The target was the S23 ribosomal protein from Bacteroidota: MFLQLNHQQFDIYKVSRVFVKECYKATSSFPPEEKFTLTQQIRRAAFSVFLNIAEGFSRKSSIERKRFFEISRGSLNEIDAALDVAADLGYCQKERLSELGTYALRTYQMLSKLISS

The starting binder was a nanobody, numbered sequentially along its chain: AVQLQASGGGFVQPGGSLRLSCAASGFTFSIFEMGWFRQAPGKEREFVSAIGWDGGITYYADSVKGRFTISRDNSKNTVYLQMNSLRAEDTATYYCAALIDVDGSSRTANYYDYWGQGTQVTVSS

This is the structural model for those sequences.
């Protein structure tokens, strides 16, 4: 925002920010015992999704851009797996995370399009 | 397999109305932008209208603004085009299409990932 970069107007920048907020919201109800485990893991991975999108757009090389977008997409996979574990442990119900799921899938598909282009 | 099946075309008098529907399958409809394009014989395919994945943003070609309305129903995996005040120049095959719009290119046909086979609209007295 302070740098007013062109990519900050792109839908992927806006959608991934909402996705991060949804991850923080979903983990806010996790037990305090998970503060430095599942909660921390999911929040770090969510931040990685967003930061690697920003990093990718800063690179001139197509190969370098795609590398960062791949790291971002990998962090999405990590969050999906971690939320499966959270659901198994009874911390959340994935069917009640429809907003998170929608933004995750859209971010994933936009990254896939950027990686394959 | 991805399918986009457009329907609702037909013959109509000038000033009349038609409603096109496009039923989608084989992909997660609710995260795709949807667009309508048209092509008259001997002409290039041209943008008509597009609607954002969440239904919040709509786009219209200048030639159809105020006459056409795009909408979507994610529970039915369907996008609609309500066409009012039809004119002879609206005669064309109408195609629906889908994309993931990363950078605001929903009005450019080259960026659409999936295309339907189209439905004919003929406006004649």
């Amino acid at each position: 925002m302070f740098l007013q970069l062109n990519h900050q107007q792109f839908d992927i920048y806006k959608v991934s920010r909402v996705f991060v907020k949804e991850c923080y919201k979903a983990t806010s109800s996790f037990p305090p015992e998970e503060k430095f485990t599942l909660t921390q893991q999911i929040r770090r991975a969510a931040f990685s999704v967003f930061l690697n999108i920003a990093e990718g757009f800063s690179r001139k090389s197509s190969i370098e851009r795609k590398r960062f977008f791949e790291i971002s997409r990998g962090s999405l996979n990590e969050i999906d797996a971690a939320l499966d574990v959270a659901a198994d442990l009874g911390y959340c119900q994935k069917e009640r995370l429809s907003e998170l799921g929608t933004y995750a899938l859209r971010t994933y598909q936009m990254l896939s399009k950027l990686i394959s282009s | 397999a991805v399918q986009l099946q457009a329907s609702g075309g037909g013959f109509v008098q000038p000033g009349g109305s038609l409603r096109l529907s496009c039923a989608a399958s084989g992909f997660t409809f609710s995260i795709f932008e949807m667009g309508w394009f048209r092509q008259a014989p001997g002409k290039e395919r041209e943008f008509v209208s597009a609607i954002g994945w969440d239904g919040g943003i709509t786009y219209y070609a200048d030639s159809v603004k105020g006459r056409f309305t795009i909408s979507r129903d994610n529970s039915k995996n369907t996008v609609y085009l309500q066409m009012n005040s039809l004119r002879a120049e609206d005669t064309a095959t109408y195609y629906c299409a889908a994309l993931i719009d990363v950078d605001g290119s929903s009005r450019t046909a080259n960026y659409y990932d999936y295309w339907g086979q189209g439905t004919q609209v003929t406006v004649s007295s």

All structures and binding effects described here were computed, and none was measured.

## Mutant 1: Asp113Ala

In the starting design, which served as the first lead, Asp113 of the binder's CDR3 loop formed a salt bridge with target Lys113. Asp113Ala seemed to diminish predicted affinity greatly. The mutant could not be placed reliably on the target and was dropped. Alanine has no charge to offer the lysine, so loss of the ion pair was the likely cause.

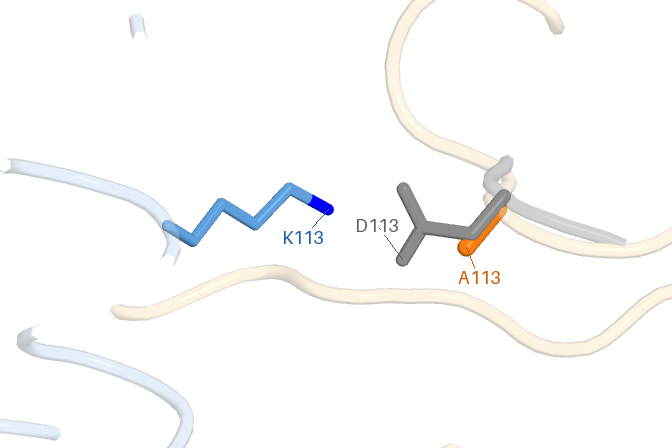
Asp113Ala is shown beside target Lys113, with the old side chain in gray, the new one in orange and the target in blue. Each close-up shows one of several predicted models, with close polar atoms joined by dashes; a bond that most other predictions lack is treated as absent in the text.

## Mutant 2: Ile31Ala + Asp103Met

Binder Ile31, in CDR1, lay against target Leu105, Arg106 and Gln109 and made a backbone hydrogen bond to the arginine, while Asp103 in CDR3 rested on target Phe10. Computationally, the binder carrying Ile31Ala + Asp103Met bound much less favorably than the current lead. No dependable binding mode emerged. Trimming the isoleucine may have removed needed packing, although the two mutations were not separated.

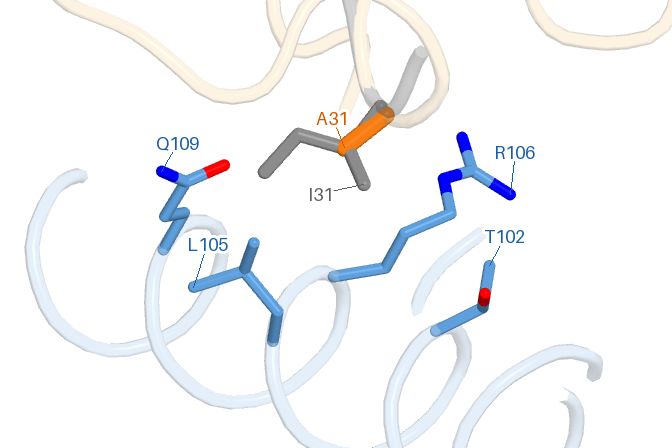
Ile31Ala is shown with target Thr102, Leu105, Arg106 and Gln109.

## Mutant 3: Val102Ile + Asp103Val

In CDR3, Val102 touched target Ile12, Met110 and Leu114 and shared a main-chain hydrogen bond with target Asp11, while its neighbor Asp103 met target Phe10. Relative to the current lead, Val102Ile + Asp103Val seemed to leave modelled complex formation about the same, and it was not adopted. The isoleucine kept the old contacts and added target Lys113, and the new valine still met Phe10. That contact apparently did not require a carboxylate.

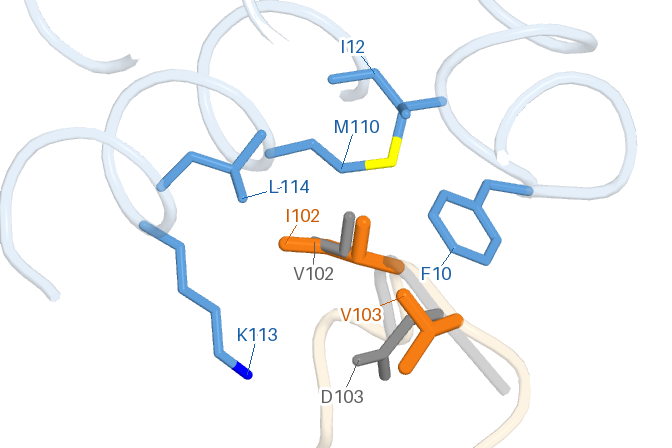
Val102Ile + Asp103Val is shown with target Phe10, Ile12, Met110, Lys113 and Leu114.

## Mutant 4: Ile31His + Asp113Glu

This pair altered both the packing of binder Ile31 around target Leu105 and the salt bridge from binder Asp113 to target Lys113. By prediction, it probably bound far worse than the current lead. The position of the mutant on the target was uncertain. Glutamate keeps the charge but reaches farther, and histidine is flatter and more polar than isoleucine, so either could have spoiled the fit.

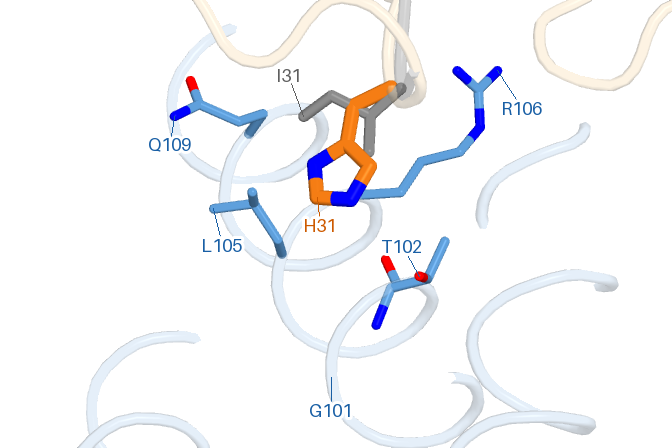
Ile31His is shown near target Thr102, Leu105, Arg106 and Gln109.

## Mutant 5: Asp103Tyr + Asp113Leu

Two CDR3 aspartates were replaced, Asp103 beside target Phe10 and Asp113 opposite target Lys113. Introducing Asp103Tyr + Asp113Leu was predicted to lower binding sharply, and the starting design remained the current lead. The modelling yielded no trustworthy complex. Leucine, like alanine, cannot form a salt bridge, which again suggested a need for the acid at binder position 113, though the bulky tyrosine may have contributed.

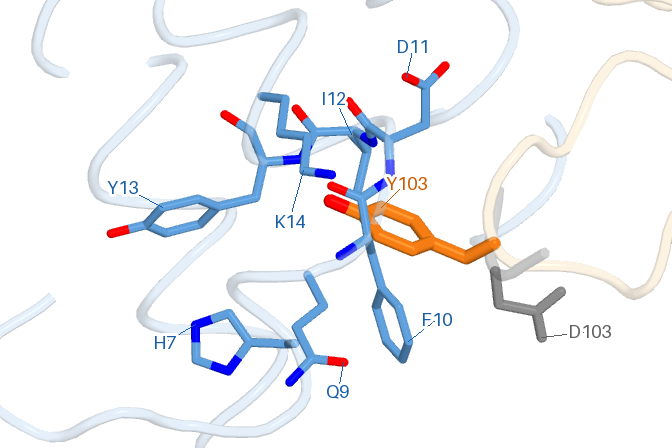
Asp103Tyr is shown beside a target segment that includes Phe10, Asp11 and Ile12.

## Mutant 6: Gly52Arg + Tyr111Ser

Gly52 in CDR2 had no consistent contact with the target, and Tyr111 in CDR3 made a backbone hydrogen bond to target Lys113. Predicted binding after Gly52Arg + Tyr111Ser was tentatively improved, and this mutant became the current lead.

The new arginine formed a salt bridge with target Asp11, while the serine only grazed Lys113. Binder Val102 gained packing against that lysine and a main-chain hydrogen bond with target Ile12. Binder Glu33 no longer sat near the like charge of Asp11, but it also lost its salt bridge with target Arg106. Giving Asp11 a positive partner was a plausible source of the gain, though this pair alone could not establish it.

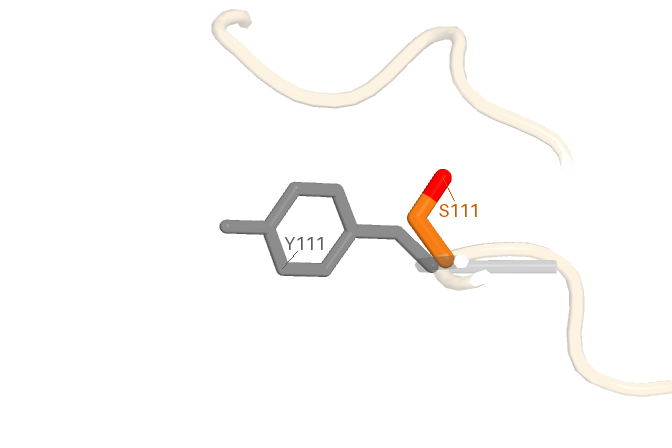
Tyr111Ser is shown on the binder, with no target residue close enough to be drawn.

## Mutant 7: Arg52Gly + Ser106Leu

Binder Arg52, paired with target Asp11, was returned to glycine, and Ser106, a CDR3 residue without a regular target partner, became leucine. Arg52Gly + Ser106Leu seemed to diminish predicted affinity and was not kept. Neither new residue held a contact, and binder Val102 lost its main-chain bond to target Ile12. The missing salt bridge offered the simplest explanation.

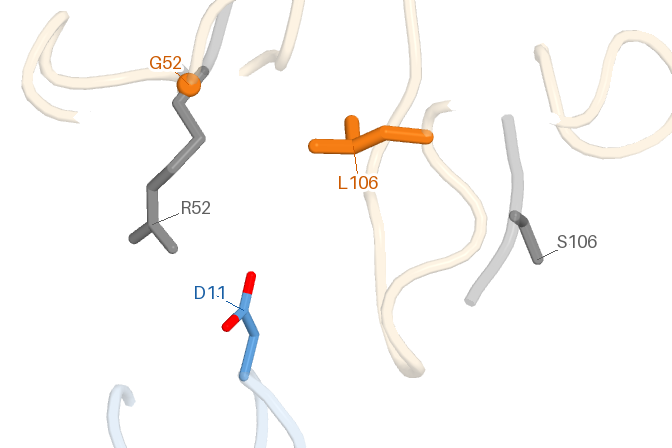
Arg52Gly + Ser106Leu is shown with target Asp11.

## Mutant 8: Ile100Thr + Asp101Thr

In CDR3, Ile100 nestled against target Gln109, Met110 and Lys113, with a backbone hydrogen bond to the lysine, and Asp101 made a backbone hydrogen bond to target Arg106. Computationally, the double threonine mutant bound very unfavorably compared with the current lead. Its contacts could not be assigned. Threonine is branched like isoleucine but smaller and more polar, so it may have covered the methionine poorly, and losing the aspartate could also have mattered.

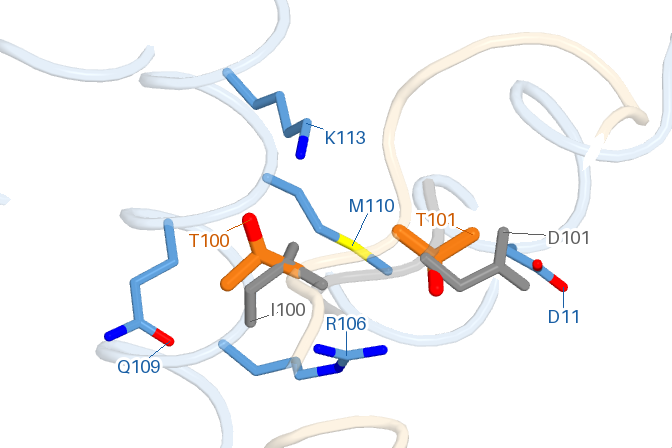
Ile100Thr + Asp101Thr is shown with target Asp11, Arg106, Gln109, Met110 and Lys113.

## Mutant 9: Trp53Thr + Asp101Phe

Trp53 in CDR2 covered target Thr102, Tyr103 and Arg106, and binder Asp101 was hydrogen-bonded to the same arginine. Relative to the current lead, Trp53Thr + Asp101Phe seemed to disfavor modelled complex formation strongly. No well-defined arrangement was found. Threonine lacks the broad face that an aromatic ring presents to tyrosine and arginine, but crowding by the new phenylalanine was also possible.

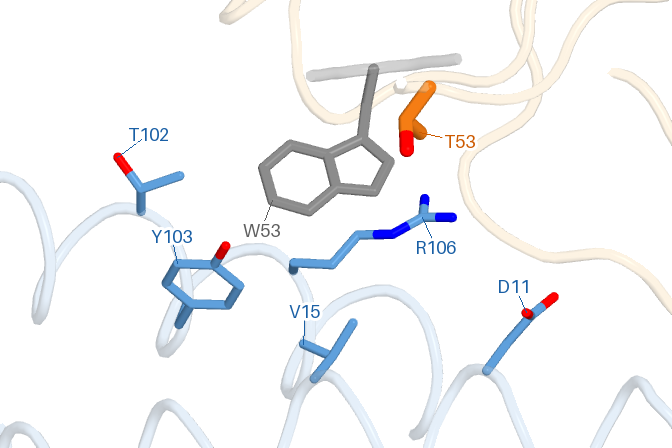
Trp53Thr is shown with target Asp11, Val15, Thr102, Tyr103 and Arg106.

## Mutant 10: Arg52Gly + Ile100Asn

Binder Arg52 supplied the ion pair with target Asp11, and binder Ile100 the packing around target Met110. With both replaced, the mutant probably bound far worse than the current lead, according to the prediction. It had no reliable placement. The fall exceeded that of mutant 7, which also lacked the arginine, hinting that a polar amide suited position 100 poorly.

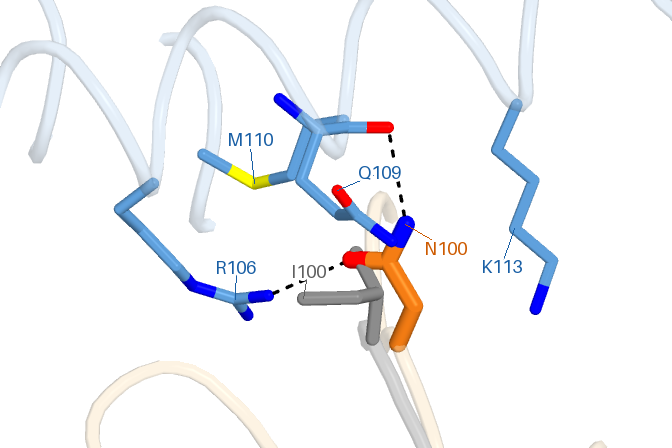
Ile100Asn is shown with target Arg106, Gln109, Met110 and Lys113.

## Mutant 11: Ser106Leu

Binder Ser106, which had no lasting target contact, was now mutated alone. Introducing Ser106Leu was predicted to raise binding, and the mutant became the current lead.

The leucine found no steady partner either. Elsewhere, binder Glu33 regained both its salt bridge with target Arg106 and its closeness to target Asp11. Binder Val102 lost its main-chain bonds with target Asp11 and Ile12, along with its packing against the latter. These shifts did not clearly explain the gain, which may have come from a change in loop shape. Mutant 7 differed from this one only in having glycine at position 52, so the comparison supported the value of Arg52.

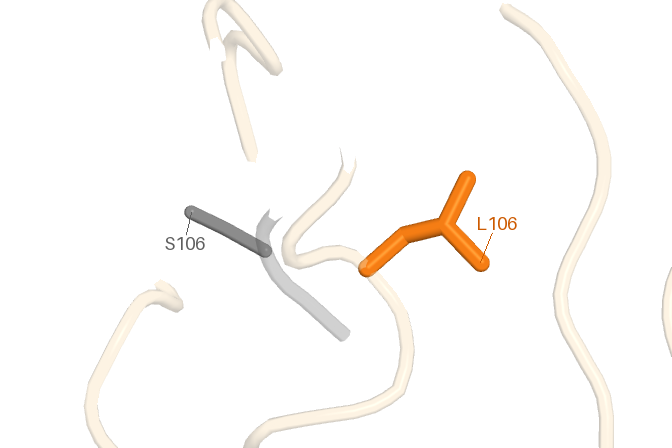
Ser106Leu is shown on the binder, with no target residue near enough to appear.

## Mutant 12: Ile100Tyr + Ser111Gln

Binder Ile100 sat against target Gln109, Met110 and Lys113, whereas binder Ser111 merely brushed the lysine. Predicted binding after Ile100Tyr + Ser111Gln was, tentatively, much reduced, and the current lead stood. No convincing complex was obtained. A tyrosine ring may have been too large for the space against the target helix, though an effect of the glutamine could not be excluded.

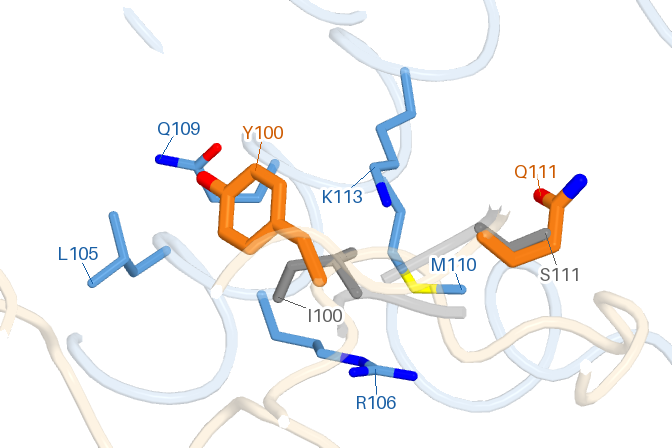
Ile100Tyr + Ser111Gln is shown with target Leu105, Arg106, Gln109, Met110 and Lys113.

## Mutant 13: Glu33Asp + Trp53Phe

Glu33 in CDR1 paired with target Arg106 but lay near the negative charge of target Asp11. Binder Trp53 at this stage touched target Tyr103 and Arg106. Glu33Asp + Trp53Phe seemed to enhance predicted affinity, and both mutations were carried into the current lead.

The shorter aspartate kept the salt bridge without the close approach to Asp11. The phenylalanine, although smaller than tryptophan, reached target Val15 and Thr102 as well as Tyr103 and Arg106. Binder Ile31 also gained contact with target Thr102, and binder Ile100 with target Arg106. Less repulsion and a snugger fit were both reasonable explanations, and neither mutation could be credited alone.

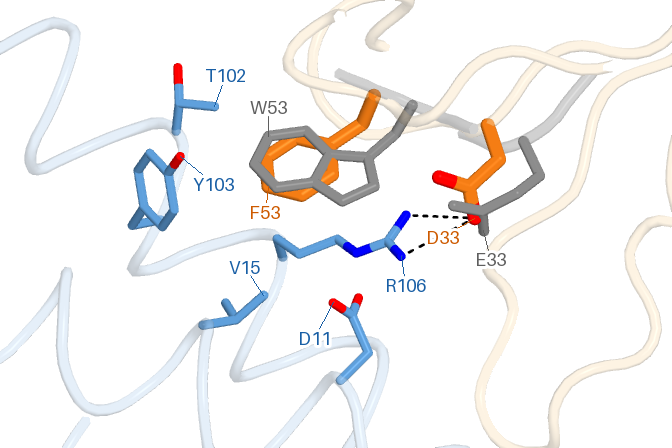
Glu33Asp + Trp53Phe is shown with target Asp11, Val15, Thr102, Tyr103 and Arg106.

## Mutant 14: Ser30Tyr + Asp54Arg

Ser30 in CDR1 made glancing contact with target Thr102, and Asp54 in CDR2 was hydrogen-bonded to target Tyr103. Computationally, the binder carrying Ser30Tyr + Asp54Arg bound far less favorably than the current lead. Its binding mode was unresolved. Arginine cannot accept a hydrogen bond through its side chain as aspartate does, and both mutations added bulk, so lost bonding or crowding may have been responsible.

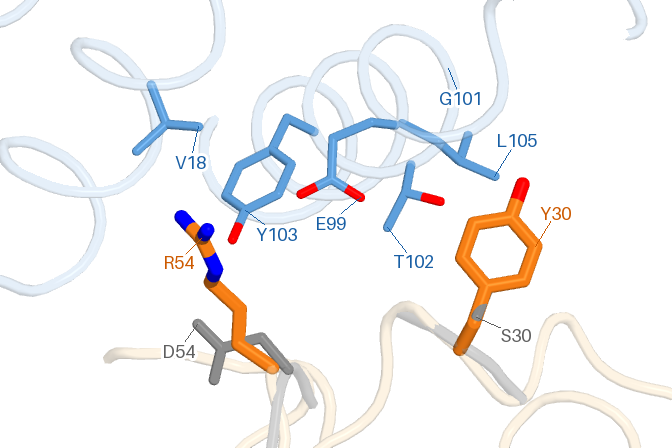
Ser30Tyr + Asp54Arg is shown near target Val18, Glu99, Thr102, Tyr103 and Leu105.

## Mutant 15: Ser30Ala + Ile31Arg

Binder Ser30, at the fringe of target Thr102, was changed together with Ile31, which lay across target Thr102, Leu105 and Arg106. Relative to the current lead, the pair seemed to disfavor predicted complex formation heavily. No new contacts could be trusted. An arginine here would bring positive charge near the leucine and the target's own arginine. All three replacements of Ile31 had fared badly, suggesting a need for its aliphatic bulk, although each came with a second mutation.

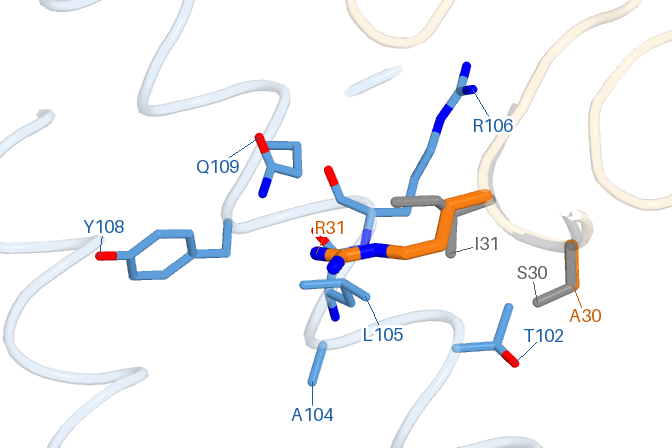
Ser30Ala + Ile31Arg is shown near target Thr102, Leu105, Arg106 and Gln109.

## Mutant 16: Ile100Leu + Asp101Asn

Binder Ile100 now touched target Arg106, Gln109 and Met110, while binder Asp101 only skimmed target Asp11, Arg106 and Met110. In the model, Ile100Leu + Asp101Asn probably bound worse than the current lead.

Leucine retained the backbone hydrogen bond to target Lys113 and the packing against Gln109 and Met110, but lost Arg106. The asparagine remained peripheral. Binder Val102 recovered its main-chain bond to target Asp11, yet like charges drew together: binder Asp33 with target Asp11, and binder Arg52 with target Arg106. Altered branching or the lost negative charge may have unsettled this cluster of ion pairs.

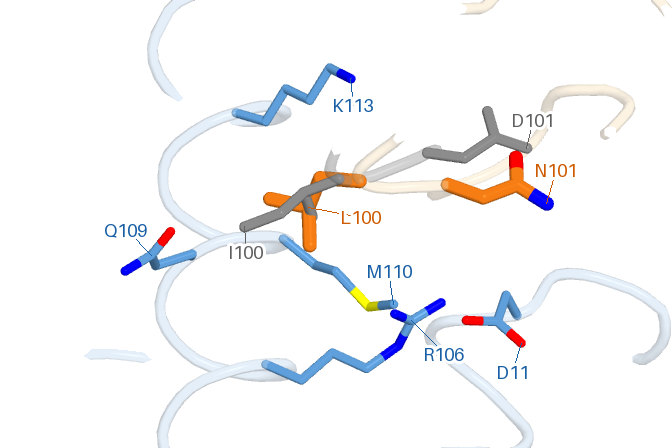
Ile100Leu + Asp101Asn is shown with target Asp11, Arg106, Gln109, Met110 and Lys113.

## Mutant 17: Ile100Val

Binder Ile100, lying against target Arg106, Gln109 and Met110, was shortened by one carbon. Introducing Ile100Val was expected to leave binding essentially intact, and the current lead kept its isoleucine. Valine preserved the same packing and the backbone hydrogen bond to target Lys113. Both residues are nonpolar and branch at the beta carbon, a combination that threonine, asparagine, tyrosine and leucine lack and that this site appeared to prefer.

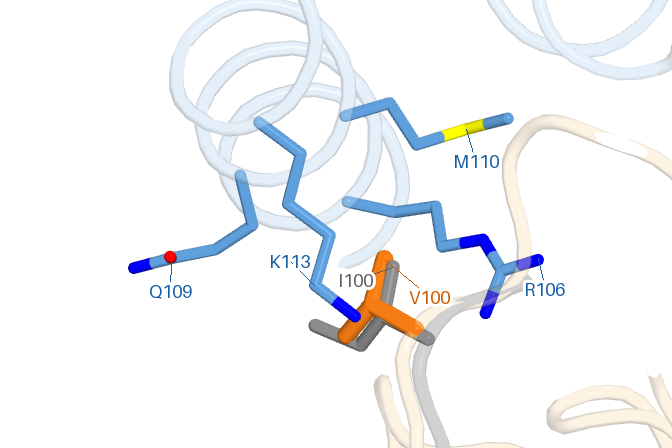
Ile100Val is shown with target Arg106, Gln109, Met110 and Lys113.

## Mutant 18: Phe32Asp

Phe32 in CDR1 had only marginal contact with target Arg106. Predicted binding after Phe32Asp was tentatively judged to be greatly reduced. The mutant could not be positioned with any certainty, and so slight a contact did not explain the loss. The ring may have supported the loop carrying binder Ile31 and Asp33, a role that a small charged residue would fill poorly.

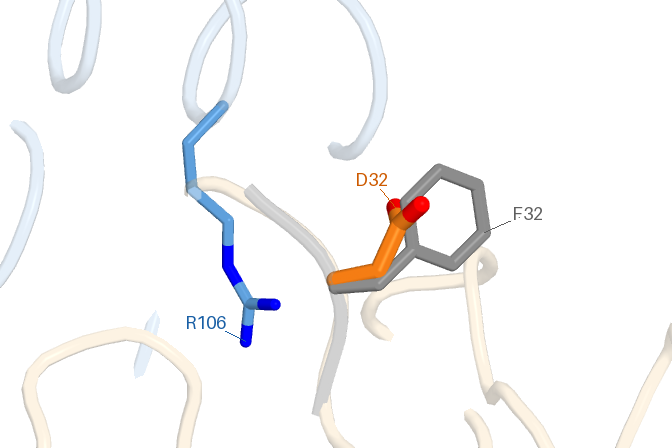
Phe32Asp is shown with target Arg106.

## The final design and the target's preferences

The best design overall was mutant 13, which carried Glu33Asp + Gly52Arg + Trp53Phe + Ser106Leu + Tyr111Ser. It was predicted to bind far better than the starting design, and its interface was modelled with confidence.

Its sequence was: AVQLQASGGGFVQPGGSLRLSCAASGFTFSIFDMGWFRQAPGKEREFVSAIRFDGGITYYADSVKGRFTISRDNSKNTVYLQMNSLRAEDTATYYCAALIDVDGSLRTANSYDYWGQGTQVTVSS

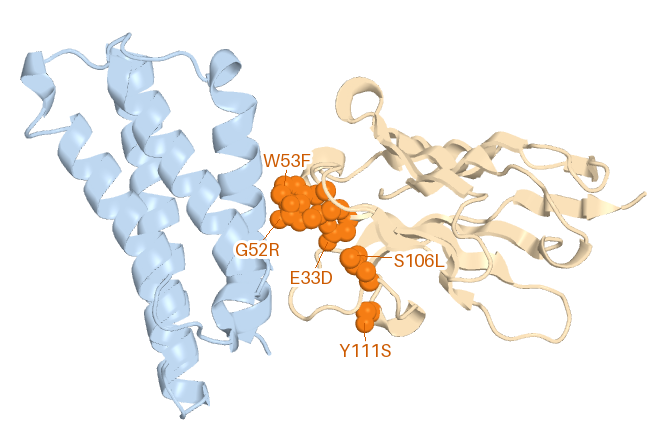
The whole final complex is shown with the target in pale blue, the binder in pale orange and the side chains that differ from the start as orange spheres.

The predictions favored a binder that answered the target's charges with opposite ones: Arg52 for target Asp11, Asp33 for target Arg106 and Asp113 for target Lys113. Around these, they favored close packing along the target helix from Thr102 to Lys113. On the binder this meant an aliphatic residue at 31, an aromatic ring at 53 and isoleucine or valine at 100, supported by Thr28, Val102 and the hydrogen bond from Asp54 to target Tyr103. Leucine was preferred to serine at binder position 106 despite having no steady contact, and binder positions 102 and 103 tolerated a nonpolar pair.

The predictions disfavored removing the binder's charges at 52 or 113 and replacing Phe32 with an acid. On the less certain evidence of paired mutations, they also argued against small or polar residues at 31, polar or bulky ones at 100, loss of the ring at 53 and charge reversal at 54.